The target is a hydrogenase expression/formation protein from Piscirickettsiaceae.

Target sequence: MPRSLIKQITSDYGYPVLNSDNYDEFVNNQKVSVIYFGGDPKRYPESNDVIVVLPELEKAFKNQFSVAVVSEDDEQELSKKYGFNMWPALIFLKNGKYIDMMTRIQDWSDYMREIPIILEKEPSYAPSIGISVEVN

Starting minibinder: EEEEEEELEKEEELLEARKAIKEIKKKAKSLKEFLELAKEFLKKYTSKAARILLEAGYSAFKKALKQ

This is the structural model for those sequences.
Amino acid sequence: MPRSLIKQITSDYGYPVLNSDNYDEFVNNQKVSVIYFGGDPKRYPESNDVIVVLPELEKAFKNQFSVAVVSEDDEQELSKKYGFNMWPALIFLKNGKYIDMMTRIQDWSDYMREIPIILEKEPSYAPSIGISVEVN
Amino acid sequence: EEEEEEELEKEEELLEARKAIKEIKKKAKSLKEFLELAKEFLKKYTSKAARILLEAGYSAFKKALKQ
Repeated sequence: MPRSLIKQITSDYGYPVLNSDNYDEFVNNQKVSVIYFGGDPKRYPESNDVIVVLPELEKAFKNQFSVAVVSEDDEQELSKKYGFNMWPALIFLKNGKYIDMMTRIQDWSDYMREIPIILEKEPSYAPSIGISVEVN
Repeated sequence: EEEEEEELEKEEELLEARKAIKEIKKKAKSLKEFLELAKEFLKKYTSKAARILLEAGYSAFKKALKQ
């Protein structure tokens, strides 16, 4: 019963469900992936809004990314990888590496404008350890 | 408990809105016809997500017609 709509859309579209055990394997085997972090829809009502829009985003960008949904049980732990605090979140990855995010429900025109820009980005080679580690 | 029933009703309305848009895309043969059907949709479905889904459906329908 909890997260009924998220589970239904996930099942209907065959989205992989990611947990701590399979997360790294999935994202590292995709050229581009979009990972959905829903949160509890009772607390974050927009979680249901984003999950029903997500298949339309997938269709609009046909074959440009793979979609997966984070399991309820592990989403808080996995969210620490990206440090976002606004739910729900769509995390964009290339070859398992973070490139950008879109949080909460956005207008359709915003998705259509921003996603192509995001998909052109490349991950930083040394995001957290680049300048500070190498310089010092 | 009553809040959970209200939440489920809202979820069902989103699912029904998705189905309605699929039917509009199937029925409409022109942008004018799509927009006429969209007016009836908007009388019934007023949530933000429903409007976004309709806009997505319109955008996809328009693109398919122009190709």

All structures and effects on binding described here are computed predictions, and none has been tested in the lab.

The first variant is E4->N + E11->W + L14->M + A49->H. In the binder's first helix, E4 grazes the target's M1, E11 rests on its L5, and L14 meets its L5, N48 and V52. In the third helix, A49 sits against target D49. The variant ranks far below the starting design, which remains the parent, and has no reliable bound position. Larger side chains at 11 and 49 may crowd the interface, but no single swap can be blamed.

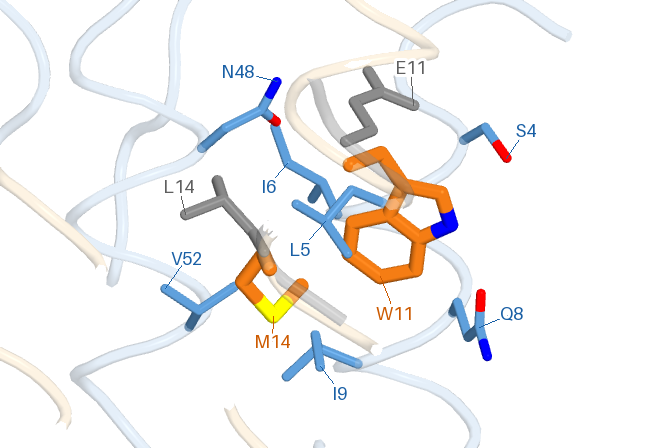
E11->W + L14->M laid onto the parent's pose, with old side chains gray, new ones orange, and target residues including L5, N48 and V52 blue. In every panel, a dashed line is a polar contact in that particular model; only those that persist from model to model count as bonds in the text.

E11->D shortens the binder glutamate that rests on target L5. The modelled interaction gets weaker. Aspartate still touches L5 and adds a hydrogen bond to target N48, so the contacts do not explain the drop.

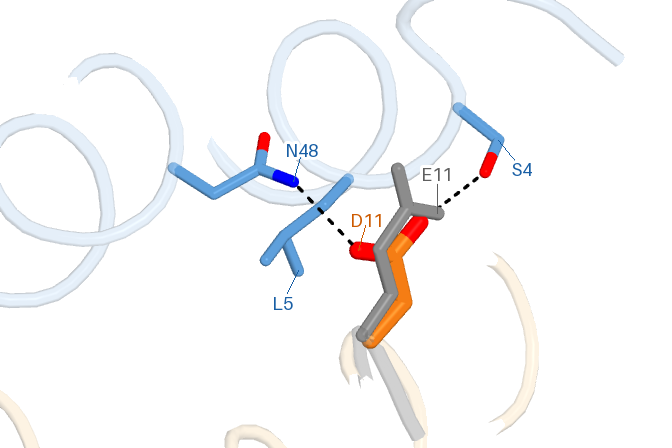
E11->D beside target S4, L5 and N48.

E4->Y + L15->N + A49->N + S59->V changes both contacting helices. Binder L15 lies against target L5 and Q8, and A49 against target D49, while E4 and S59 brush the target's M1 and W108, respectively. This combination ranks much lower. Its placement on the target is uncertain, perhaps partly because polar asparagines replace two nonpolar contact residues.

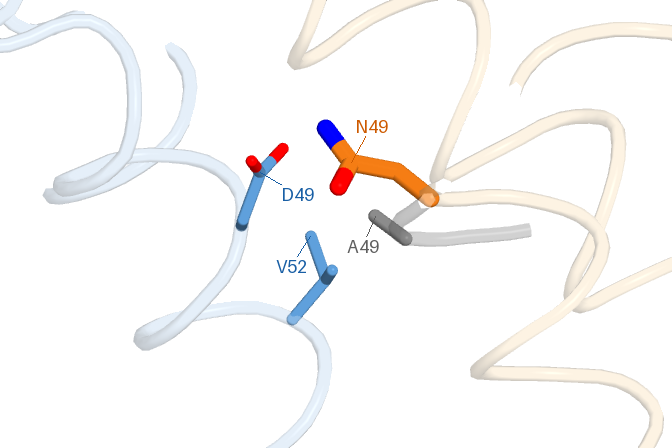
A49->N laid onto the parent's pose, near target D49 and V52.

With E11->H, a ring replaces the acidic side chain next to target L5. The variant ranks lower. Histidine keeps that contact, leaving the cause unclear, though glutamate's reach and charge together may suit this spot better than histidine or aspartate.

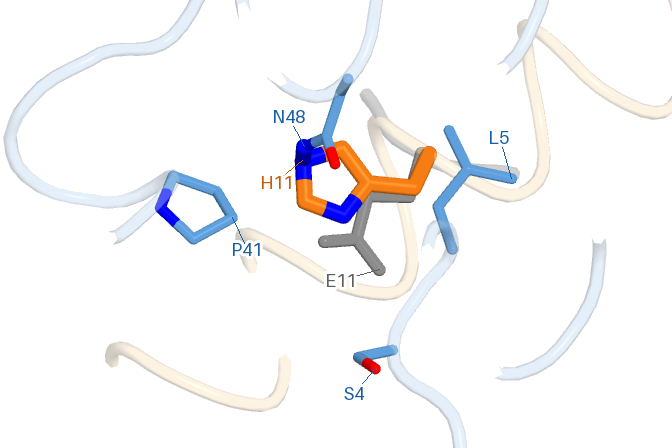
E11->H among target S4, L5, P41 and N48.

E11->H + K25->N + K48->F + E55->N alters binder E11, K48 and E55, which touch target L5, I105 and W108, respectively, and K25, which has no regular partner. The modelled interaction gets much weaker, and no dependable binding arrangement emerges. Histidine alone cost less, so the other swaps probably add to the damage.

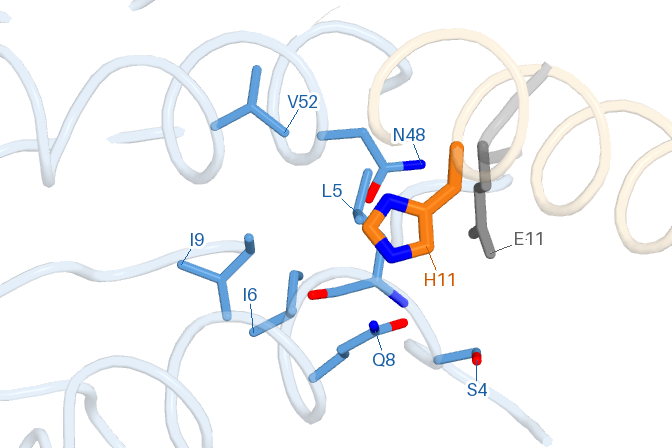
E11->H laid onto the parent's pose, with target L5, Q8 and N48 nearby.

R18->I replaces a first-helix arginine that hydrogen-bonds to target Y13 and leans on both Y13 and V52. It ranks higher and becomes the parent. Isoleucine gives up Y13 and touches only V52. A compact nonpolar side chain may suit that valine better than a long, charged one, which is costly to hold still and draw out of water.

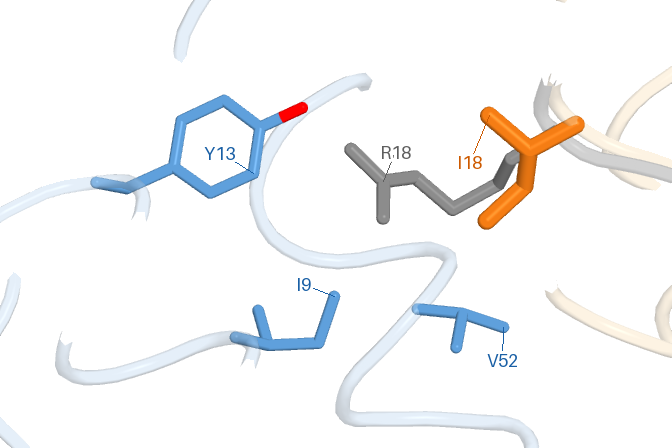
R18->I facing target I9, Y13 and V52.

Near the binder's N-terminus, E3->D shortens a glutamate that just reaches target K42. The ranking hardly moves, and the parent is kept. Aspartate has no lasting contact with the target, suggesting that the original touch contributes little.

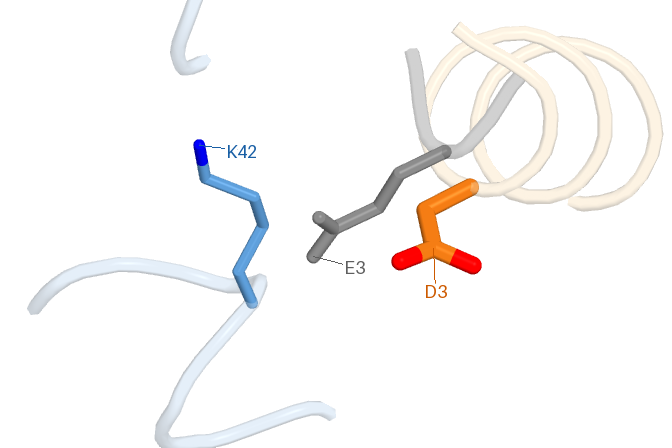
E3->D and target K42.

In E3->L + E4->K + E55->S + A56->G, binder E3 grazes target K42, while E4 has no regular partner in this parent. Binder E55 and A56 both lie against target W108, and A56 also meets target E56. The modelled interaction weakens. Serine keeps its contact with W108, but glycine only skims it and loses E56. Positions 3 and 4 stay clear of the target, and binder E11 gains a hydrogen bond to target S4. Glycine may cost both packing and helix stability, although its effect is not isolated.

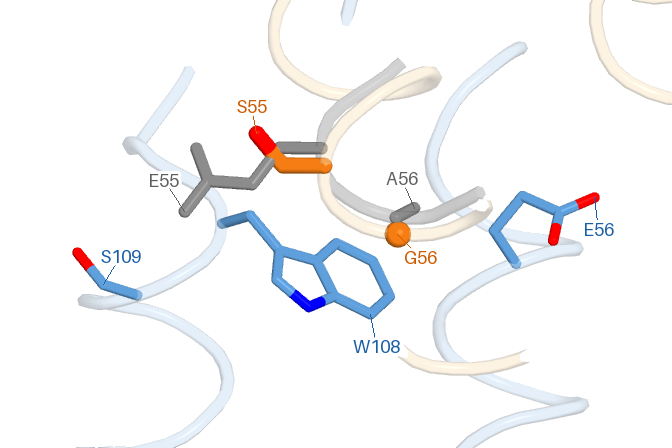
E55->S + A56->G near target E56, W108 and S109.

E4->V + E11->R + A49->R + A56->Q changes the binder's uninvolved E4 and three contact residues: E11 on target L5, A49 on target D49, and A56 on target E56 and W108. The result ranks far lower, with no trustworthy position on the target. Arginine could in principle pair with D49, but the spaces occupied by the two alanines may be too tight for long side chains.

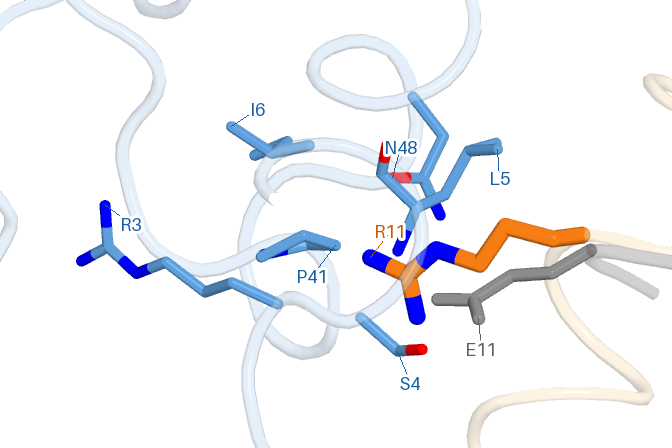
E11->R laid onto the parent's pose, near target R3, L5, P41 and N48.

Next comes E3->Y + L15->M + I18->V + E55->H. On the target, the old residues respectively brush K42 and sit against L5 and Q8, against V52, and against W108. The variant ranks about level with the parent and is not adopted. Tyrosine settles onto K42, methionine meets target L5 and I9, valine scarcely reaches V52, and histidine stays on W108. Positions 15 and 18 remain nonpolar, which may explain the tolerance, though gains and losses could also cancel.

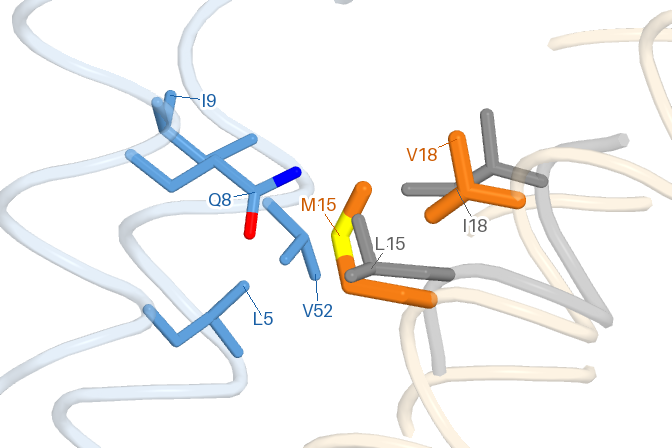
L15->M + I18->V beside target L5, Q8, I9 and V52.

L53->K puts a charge where a third-helix leucine nestles against target V52 and V53. The modelled interaction becomes far weaker. Lysine still touches V52, hydrogen-bonds to its backbone and forms a salt bridge with target E56, but it loses V53. The new polar bonds probably cannot repay the cost of replacing leucine with a charge on this greasy patch.

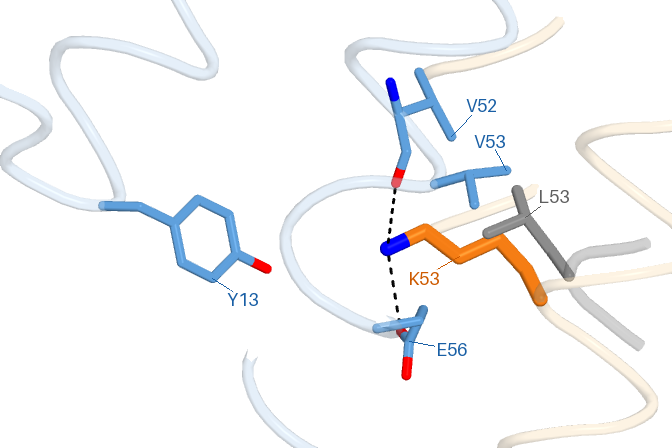
L53->K among target Y13, V52, V53 and E56.

K48->L exchanges the binder lysine lying along target I105 for a nonpolar residue. This one ranks lower. Leucine touches the same isoleucine, so the contacts offer no clear reason. Lysine's charge may be useful near acidic target residues such as D107.

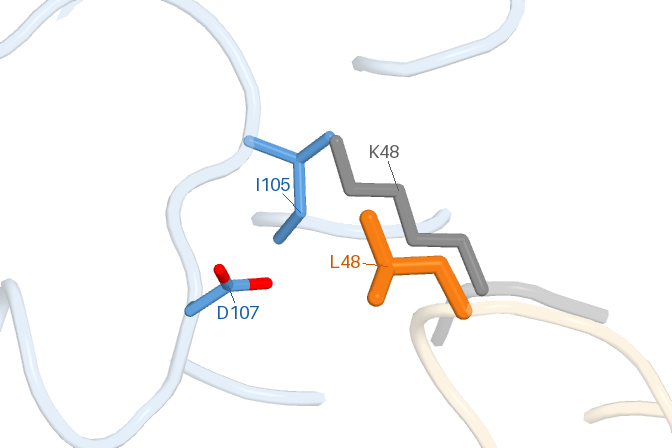
K48->L next to target I105 and D107.

E3->Q + L8->S + A49->V + E55->R involves binder E3, which brushes target K42, and L8, which has no regular partner, along with A49 on target D49 and E55 on target W108. It falls below the parent in rank. Valine and arginine keep those partners, while positions 3 and 8 make no lasting contact. Binder E4 gains a salt bridge to target K42, and binder E7 meets target P41. These contacts do not account for the loss, though valine's branching could be awkward at 49.

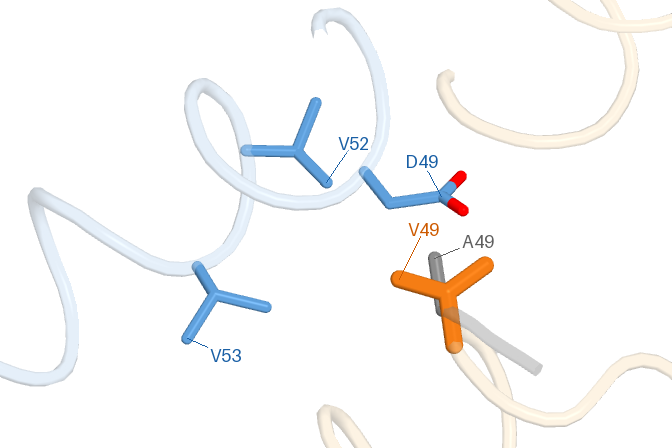
A49->V facing target D49, V52 and V53.

I52->L reshapes the binder side chain that sits among target V53, I105 and W108. The modelled interaction gets weaker. Leucine keeps those neighbors and also reaches target D107 and Y111. Touching more residues need not mean fitting better, and branching farther from the backbone may put bulk where there is little room.

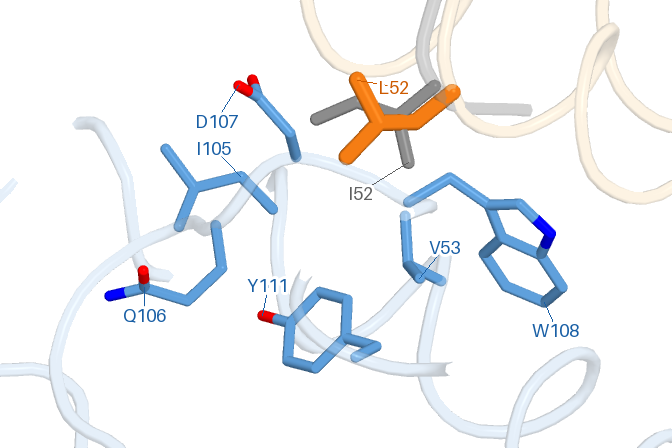
I52->L among target V53, I105, D107, W108 and Y111.

Farther along the third helix, S59->L enlarges a serine that skims target W108. The variant ranks lower. Leucine also only skims the tryptophan, so it probably adds exposed greasy surface without useful packing.

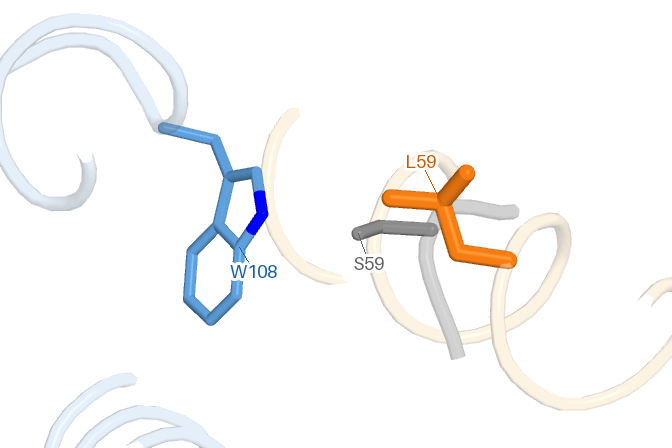
S59->L near target W108.

L15->S places a small polar residue where the binder's leucine meets target L5 and Q8. A weaker modelled interaction results. Serine hardly reaches either partner, and elsewhere binder L14 picks up target V52 while binder L53 loses target V53. Position 15 seems to need a sizeable nonpolar side chain, consistent with the earlier tolerance of methionine.

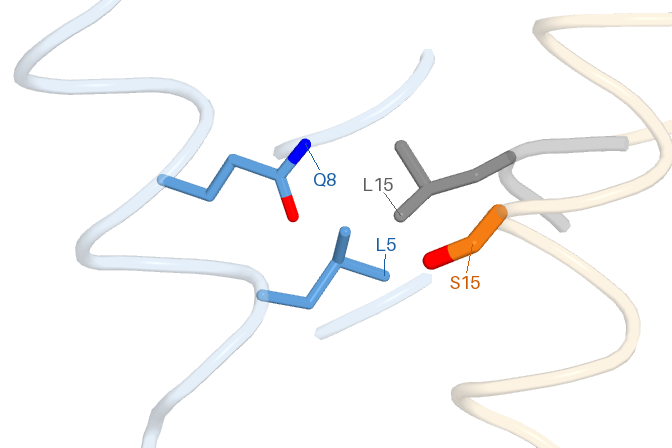
L15->S opposite target L5 and Q8.

I52->V trims a carbon from the binder isoleucine that touches target V53, I105 and W108. The modelled interaction gets stronger, and this swap joins R18->I in the parent. Valine keeps V53 and W108 but lets go of I105. Given leucine's result, the site appears to prefer a compact side chain branched close to the backbone.

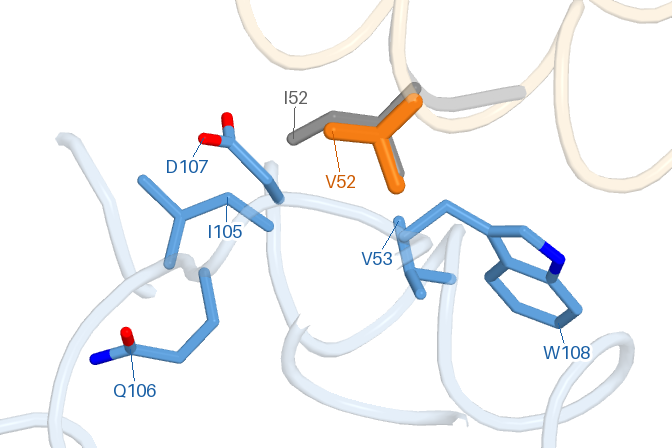
I52->V among target V53, I105 and W108.

A50->I enlarges a third-helix alanine that has no regular contact with the target. It ranks lower than the new parent. Isoleucine finds no partner on the target either, so the cause may lie in the binder's own packing or helix stability.

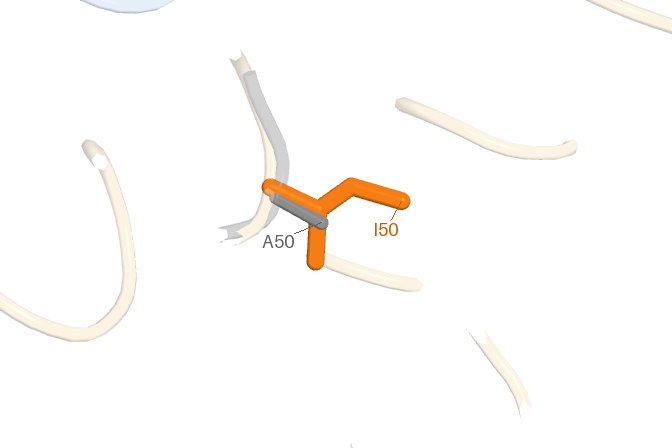
A50->I, with no target residue close enough to be drawn.

In L14->K + I21->Q + K25->I + A60->Q, binder L14 touches target N48 in this parent, and K25 sits near the like charge of target K59. Binder I21 and A60 have no regular partners. The variant ranks higher, and all four swaps are kept.

The new K14 lies along target L5, N48, D49 and V52 and forms a salt bridge with D49. Q21 grazes target E56, Q60 hydrogen-bonds to target K59, and I25 stays clear of the target. Binder A49 gains a backbone hydrogen bond to target D49 and a contact with target V52, binder V52 reaches target I105, and binder L53 loses target V53. Better charge matching at 14 and 25 is a plausible reason for the gain, but no swap is tested alone.

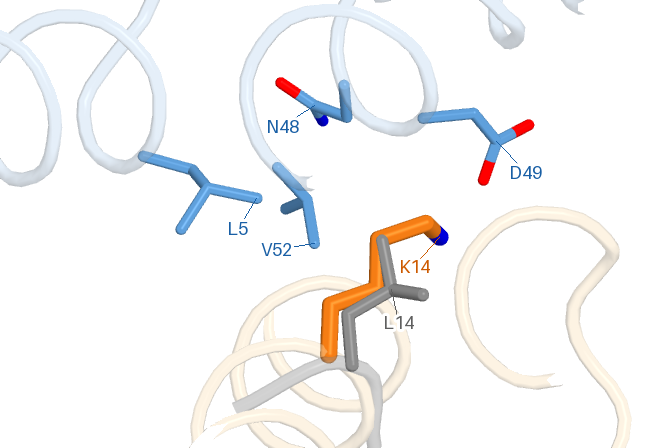
L14->K beside target L5, N48, D49 and V52.

That variant is the best overall and ranks far above the starting design, with a confidently predicted interface. It carries L14->K + R18->I + I21->Q + K25->I + I52->V + A60->Q.

Final minibinder: EEEEEEELEKEEEKLEAIKAQKEIIKKAKSLKEFLELAKEFLKKYTSKAARVLLEAGYSQFKKALKQ

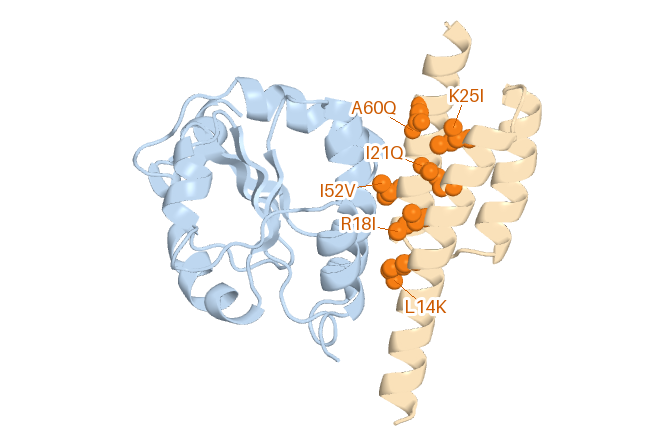
The whole final complex, with the target pale blue, the binder pale orange, and side chains that differ from the start as orange spheres.

The predictions favor a binder that covers the target's L5, V52, V53, I105 and W108 with nonpolar side chains of well-matched size. On the binder, that means leucine or perhaps methionine at 15, isoleucine at 18, valine at 52 and leucine at 53. Alanine looks safest at 49 and 56, although that evidence comes only from combined swaps.

Around this core, the favored design keeps binder E11 on target L5, K48 on target I105 and E55 on target W108. It also pairs binder K14 with target D49 and Q60 with target K59, and removes the positive charge at 25, changes supported as a group. The predictions argue against lysine at 53, a small polar residue at 15, leucine at 48 or 52, and extra greasy bulk at 50 or 59. An added hydrogen bond or salt bridge does not ensure a stronger modelled interaction, especially when it comes at the expense of the nonpolar core.